The target was a type I restriction modification DNA specificity domain-containing protein from Limosilactobacillus reuteri, possibly just one domain of it: MVSEVQILKLSAIAHTYLGLNSQEIRKFSQDDVYSSDDLNKDLSLGGKDANRPHKEKYKVHAGDVVMHLMSNQAAVVSQKSDGKIISQRIMKLDIDPRKVNNWYLCYLLNESNTIKHQAFQAMEGSILRHLAISNIRDFSIELPPLQRQKEIGEMYRKYLINERLLEVKKQLIRKSVLNVLNKMNNDKENENG

The starting design was a 63-residue minibinder: MEEVQRLMDQLIELFDQNLNPPKKARKKARRLLKQLEKAAKKEGAEEQVAEFVSILRKEWFGE

Backbone model:
């Protein structure tokens, strides 16, 4: 028998924390602080790290789910970002991995039409046009059984990897075309010489 | 680059088609990766394909 999809508030399945304030964050080198660039790279890496609950509120570890409050992008933290400190621009979402799959949650936060609609409505009521942590906690989410979450999360993770593969190919083609154009420019000069 | 691009296309197609691949798809993937590495060496493109190869070896074979 197929289990039912549950509709829940995000706060019912995740404890959310903001990182350190600007004064506290200045005590760390930039390399130790989790940036929006780190988040974007972690998302595109598509790492397989399972979420492992931990008590460190202001650090991230591989497999953690994070969201940048200005870009509204979520990611799963990779091994490359393990142990970095988060600022108040980054929300960490602590989940119970026995109930919520990290890549499924990342997929929902980034791609769900119902979440995009809720985010848009929350931002229309704000002069700053960004999400507050209270708005995100109130999101209604669709929570299927864990096995289905793992299947969807795995497909999303592999989709992101496929996008990286296509990007590498695109850059190869760019280099090849520009090399041909450079040779054409130089060969024409040589033929006239 | 023509052979390198052709092999990359085949590998991307294989990856996209086989989100849960059978054992035969993994054997074909390993053969194609070896062919890509050889072609890249012959065509002087090893650096350009290194990330591509690394992604697929890690994802398919844990390497």

The site was a mostly helical stretch of the target, from about Glu154 to Ser176, with loop residue Lys48 nearby. It mixed hydrophobic residues (Ile161, Leu165, Val168, Leu172) with polar and charged ones (Arg157, Lys158, Asn162, Lys169). The binder faced it mainly with helices 1 and 3.

Nothing was measured in a lab: every structure and every effect on binding was computed. Each variant was built on the baseline, the best design up to that point, which was initially the starting design.

## Variant 1: F15D

Phe15, in the binder's helix 1, lay against the target's Lys158, Ile161, Asn162 and Leu165. The predicted verdict on F15D was greatly reduced binding. No reliable pose emerged. Placing a charge beside Ile161 and Leu165 may have cost more than any attraction to Lys158 repaid.

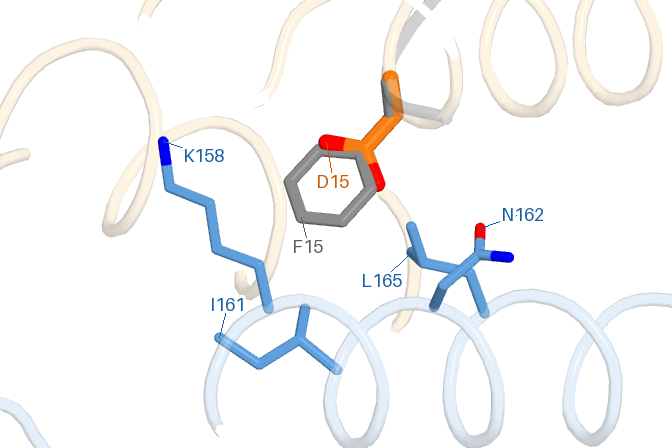
F15D overlaid on the baseline pose near Lys158, Ile161, Asn162 and Leu165, with the old side chain gray, the new one orange and target residues blue. Dashes in these pictures mark polar contacts in a single prediction; a bond that most other predictions lack is treated as absent in the text.

## Variant 2: V4G, I12L, F52M, E59Q

Binder Val4 grazed target Leu172, Ile12 contacted Leu165, Leu166 and Lys169, and Phe52 rested on Leu165 and Val168. Binder Glu59 formed a salt bridge with Arg157 and touched Ile161, but sat near the like-charged Glu154. Benchmarked against the baseline, this variant ranked far lower for predicted binding. Its placement was uncertain. Reshaped hydrophobic contacts, a lost charge or a helix-loosening glycine could each have contributed.

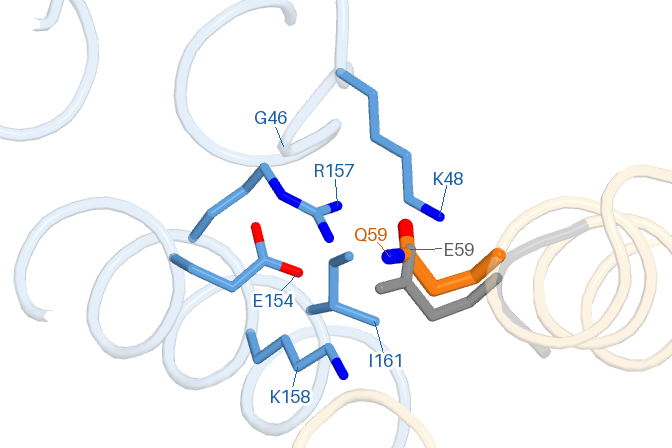
E59Q overlaid on the baseline pose, near target Lys48, Glu154, Arg157, Lys158 and Ile161.

## Variant 3: Q48F, F52W

In the binder's helix 3, Gln48 leaned on target Leu172, and Phe52 on Leu165 and Val168. By the model's reckoning, the variant was a much weaker binder than the baseline. It had no dependable docking position. Two enlarged side chains a turn apart may have crowded the interface.

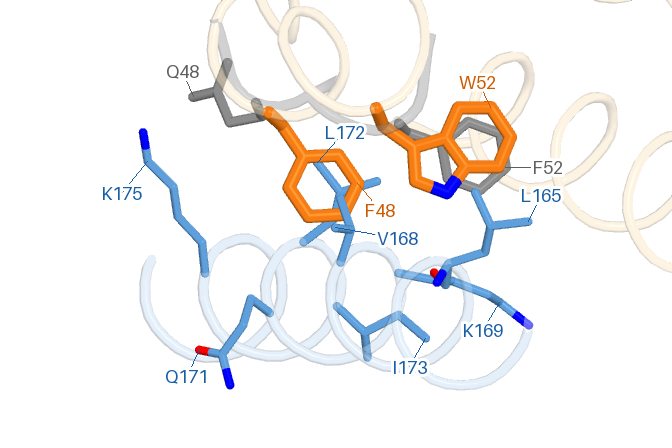
Q48F and F52W overlaid on the baseline pose, near target Leu165, Val168, Leu172 and Lys175.

## Variant 4: V4I, M8L, Q48N, E59Q

Binder Val4, Met8 and Gln48 all reached target Leu172, Val4 only faintly. Met8 also touched Val168 and Lys169, while Glu59 paired with Arg157. These substitutions left a far weaker predicted binder, with no trustworthy pose. Although each was conservative, together they altered the packing around Leu172 and removed an acid, either of which might have mattered.

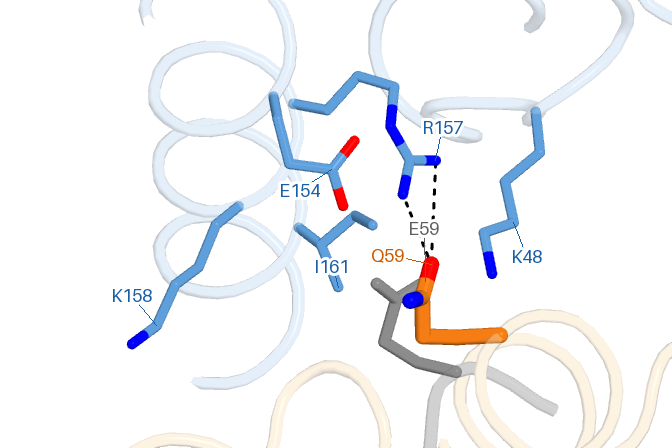
E59Q with target Lys48, Glu154, Arg157, Lys158 and Ile161.

## Variant 5: M8P, I12Q, E51Y, E59D

Binder Met8 and Ile12 covered the target from Leu165 to Leu172, Glu51 touched Val168, and Glu59 bridged to Arg157. The computed verdict was sharply reduced binding, and the complex could not be placed with confidence. Proline disrupts helices and glutamine suits a leucine patch poorly, making both plausible but unproven causes.

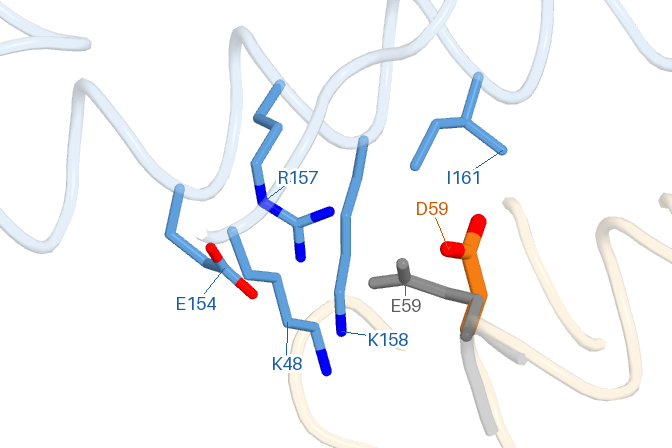
E59D overlaid on the baseline pose, near target Lys48, Glu154, Arg157, Lys158 and Ile161.

## Variant 6: P21A, E59D

Pro21, in a binder loop, brushed target Lys158, while Glu59 engaged Arg157 and Ile161. Against the baseline, this variant ranked lower for predicted binding. Ala21 made no lasting contact. Asp59 touched Ile161, formed salt bridges with Arg157 and Lys158, and made a backbone hydrogen bond with target Lys48. Those contacts did not explain the decline; losing proline's rigidity in the loop was one possibility.

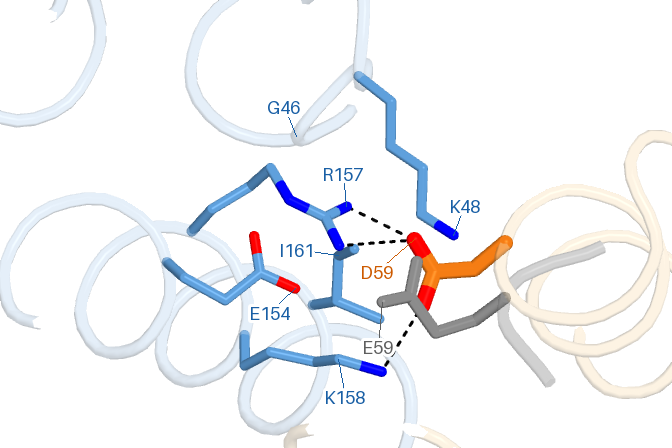
E59D with target Lys48, Glu154, Arg157, Lys158 and Ile161.

## Variant 7: Q48M, F52E

Binder Gln48 adjoined target Leu172, and the Phe52 ring covered Leu165 and Val168. The model judged this variant a much weaker binder than the baseline and found no convincing pose. A carboxylate against two hydrophobic residues seemed the likelier problem, though Q48M was not tested separately.

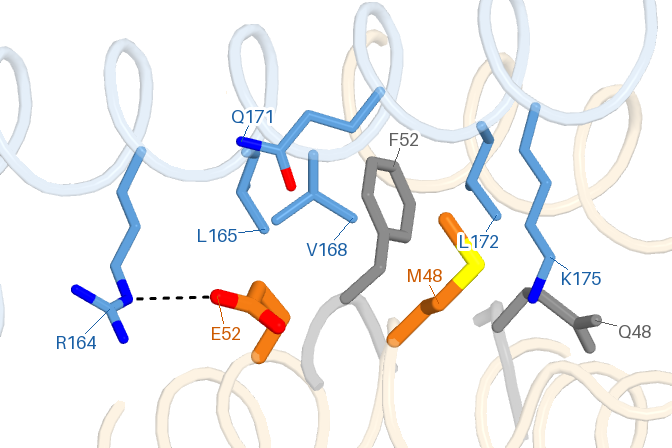
Q48M and F52E with target Arg164, Leu165, Val168, Leu172 and Lys175.

## Variant 8: I12T

Binder Ile12 nestled against the target's Leu165, Leu166 and Lys169. I12T left the design a weaker predicted binder. Thr12 hydrogen-bonded to Lys169 but lost the packing on both leucines. An exposed hydrogen bond, which must compete with water, was probably a poor exchange for that hydrophobic contact.

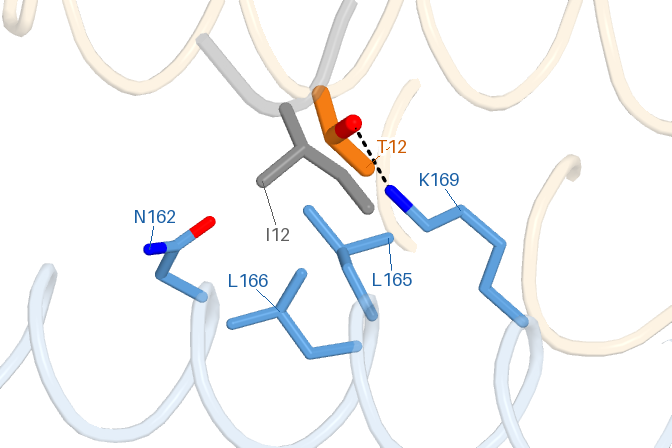
I12T with target Asn162, Leu165, Leu166 and Lys169.

## Variant 9: F15N

The ring of binder Phe15 spanned target Lys158, Ile161, Asn162 and Leu165. The predicted verdict on F15N was improved binding, and it became the baseline.

Asn15 hydrogen-bonded to Lys158 and Asn162. Elsewhere, binder Met1 reached Ser176, Gln5 met Ile173, and Asp16 hydrogen-bonded to Asn162, suggesting that helix 1 had settled differently. Asparagine is about the size of the aspartate tried earlier, so being neutral and able to donate a hydrogen bond probably made the difference.

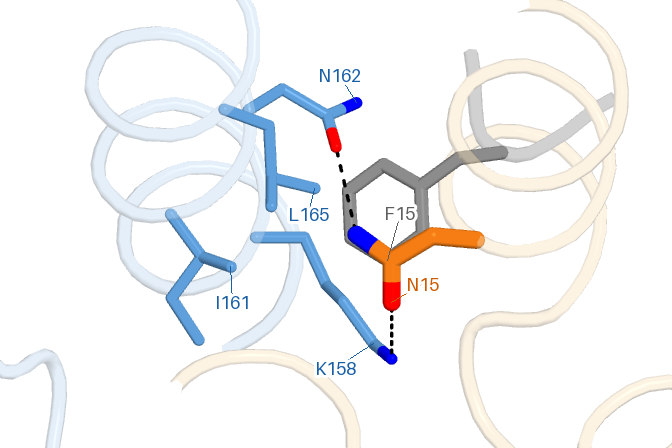
F15N with target Lys158, Ile161, Asn162 and Leu165.

## Variant 10: F52L, E59D

Binder Phe52 sat on target Leu165 and Val168. In the new baseline, Glu59 formed salt bridges with both Arg157 and Lys158, plus a backbone hydrogen bond with Lys48. Benchmarked against it, the variant ranked far lower for predicted binding and lacked a credible pose. E59D had appeared in a milder loss on the earlier baseline, which cast some suspicion on the smaller Leu52.

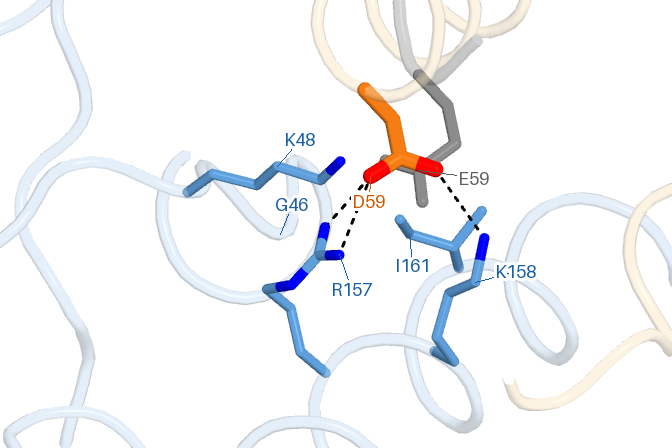
E59D with target Gly46, Lys48, Arg157, Lys158 and Ile161.

## Variant 11: M1S, Q5V, M8Q, N15Q

Binder Met1 touched target Leu172 and Ser176, Gln5 touched Ile173, and Met8 lay across Val168, Lys169 and Leu172. Asn15 bonded to Lys158 and Asn162. By the model's reckoning, the variant bound much more weakly than the baseline. No pose was well supported. Replacing both methionines with polar residues may have uncovered Leu172, and the longer amide at 15 may have fitted poorly.

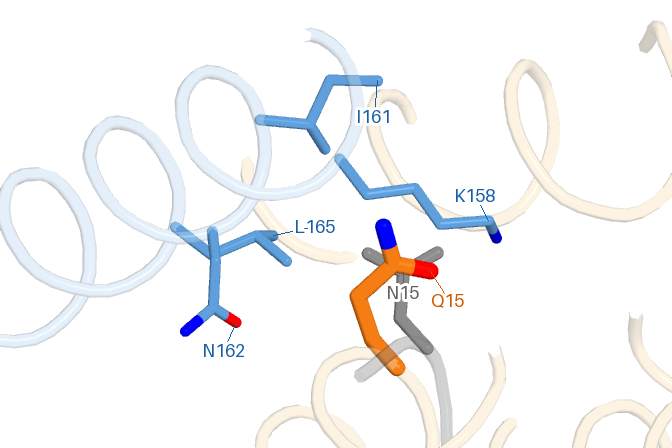
N15Q with target Lys158, Ile161, Asn162 and Leu165.

## Variant 12: M1H, M8I, I12V, N15Q

Binder Met1 and Met8 shared target Leu172, Ile12 rested on Leu165 and Leu166, and Asn15 held Lys158 and Asn162. These substitutions left a far weaker predicted binder, whose position was unresolved. Positions 8 and 12 stayed hydrophobic, so their shape may have mattered, but the changes at 1 and 15 could equally have been responsible.

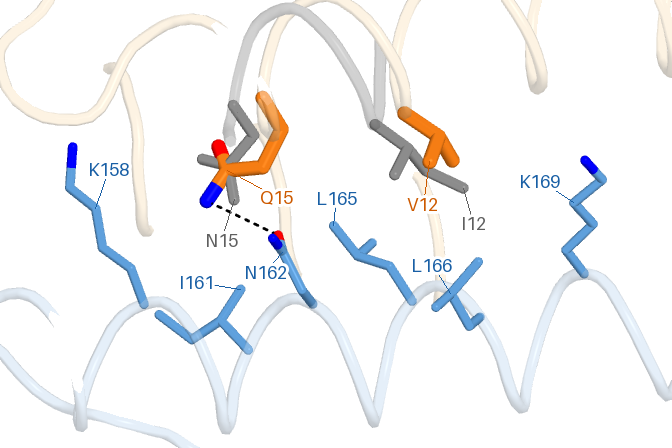
N15Q and I12V with target Lys158, Asn162, Leu165, Leu166 and Lys169.

## Variant 13: L19A

Leu19, in the loop after the binder's helix 1, contacted target Glu154, Met155 and Lys158. The computed verdict on L19A was essentially unchanged binding, and the baseline kept leucine. Ala19 reached only Glu154, suggesting that the other side-chain contacts at this edge contributed little.

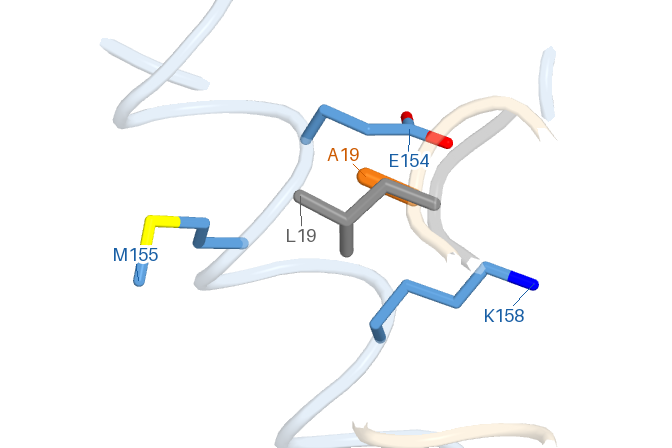
L19A with target Glu154, Met155 and Lys158.

## Variant 14: E51D, E59Q

Binder Glu51 lay on target Val168, and Glu59 paired with Arg157 and Lys158. Compared with the baseline, the variant ranked far lower for predicted binding.

Asp51 scarcely reached Val168. Gln59 kept the Lys48 and Ile161 contacts, but offered only a hydrogen bond to Arg157 in place of the salt bridges. Binder Met1 also lost Ser176, and Asn15 lost its bond to Lys158. Both the shortening and the lost charge may have loosened the interface.

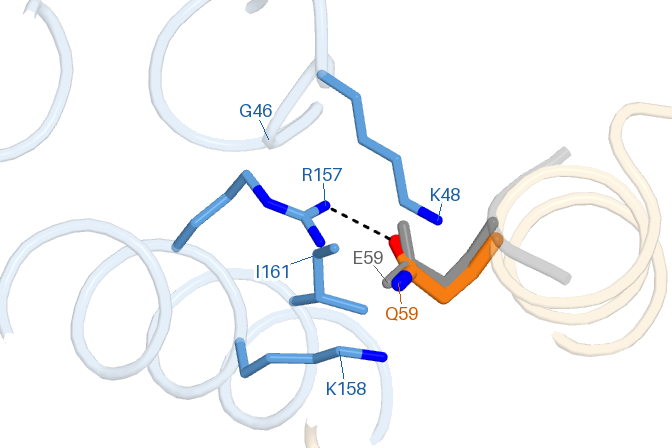
E59Q with target Gly46, Lys48, Arg157, Lys158 and Ile161.

## Variant 15: Q48E, L56M

In the binder's helix 3, Gln48 touched target Leu172 and Leu56 touched Leu165. The model rated this variant a stronger binder than the baseline, so both substitutions were carried forward.

Glu48 kept Leu172 and added packing and a salt bridge with Lys175. Met56 stayed on Leu165, while binder Asp16 lost its hydrogen bond to Asn162. The new charge pair was the most visible explanation, although methionine's share could not be separated.

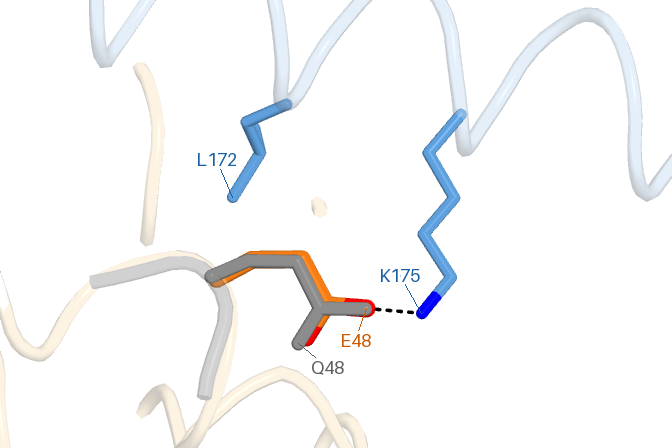
Q48E with target Leu172 and Lys175.

## Variant 16: Q5S

Gln5, early in the binder's helix 1, lay against target Ile173. Q5S left an about equally good predicted binder and was not kept. Ser5 gave up Ile173 and only skimmed Lys169, so that contact seemed dispensable here.

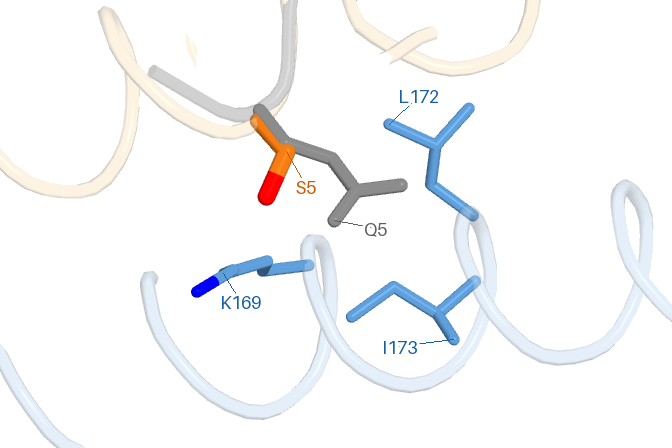
Q5S with target Lys169, Leu172 and Ile173.

## Variant 17: D16I, P22D, R31K, M56I

Binder Asp16 made only glancing contact with target Asn162, and Met56 rested on Leu165. Pro22 in the loop and Arg31 in helix 2 had no persistent target partners. The predicted verdict was improved binding, and all four substitutions entered the baseline.

Ile16 packed against Lys158 and Tyr159, Ile56 retained Leu165, and Asp22 and Lys31 stayed out of the interface. Binder Gln5 gained contact with Lys169, and Ile12 a backbone hydrogen bond with Asn162. Isoleucine suits a tyrosine ring and lysine's carbon chain, making D16I a plausible contributor, but it was never tested alone.

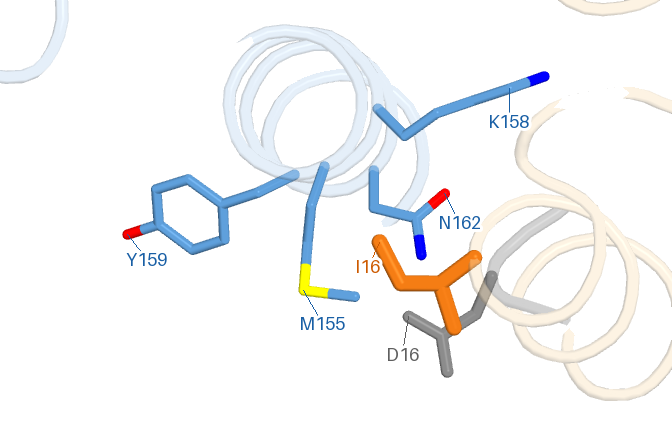
D16I with target Met155, Lys158, Tyr159 and Asn162.

## Variant 18: N15E

Binder Asn15 hydrogen-bonded to target Lys158 and Asn162. Benchmarked against the baseline, N15E ranked far lower for predicted binding.

Glu15 formed a salt bridge with Lys158, bonded to Asn162 and touched Leu165. Helix 1 contacts shifted: Asp9 and Ile12 gained packing on Lys169, Gln5 lost Lys169 and Ile173, and Ile16 exchanged Lys158 for Asn162. The longer side chain may have displaced the helix. Since the shorter aspartate had also fared badly, a partly buried negative charge was probably costly here, even beside a lysine.

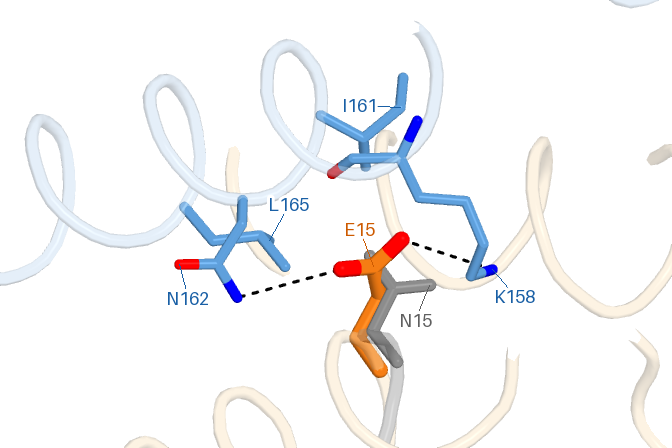
N15E with target Lys158, Ile161, Asn162 and Leu165.

## The final design and what the target wanted

The best design was variant 17, which differed from the start by F15N, D16I, P22D, R31K, Q48E and L56I. It ranked far above the start for predicted binding, with a confidently modelled interface.

Its sequence was: MEEVQRLMDQLIELNIQNLNPDKKARKKARKLLKQLEKAAKKEGAEEEVAEFVSIIRKEWFGE

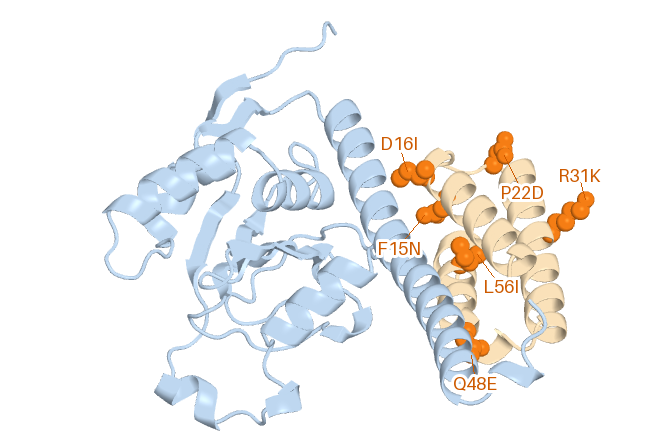
The whole final complex, with the target pale blue, the binder pale orange and side chains that differ from the start as orange spheres.

The predictions favored hydrophobic cover for the target's Leu165, Leu166, Val168 and Leu172, supplied mainly by binder Met8, Ile12, Phe52, Ile55 and position 56. The evidence was most direct for Ile12, where threonine was a setback. Every variant altering Met8 or Phe52 did badly, though always alongside other substitutions. Position 56 accommodated leucine, methionine or isoleucine.

Facing target Lys158 and Asn162, they favored a short, neutral amide at binder position 15, with a hydrophobic neighbor at 16 against Tyr159. Acids suited the flanks, with binder Glu48 meeting Lys175, Asp9 meeting Lys169, and Glu59 meeting Arg157 and Lys158, although none was tested in isolation. Binder positions 5 and 19 each tolerated a smaller side chain.

The predictions argued most clearly against an acid at position 15 and against trading Ile12's packing for a hydrogen bond. More tentatively, they disfavored proline in helix 1, extra bulk at 48 and 52, and shortening or neutralizing Glu59.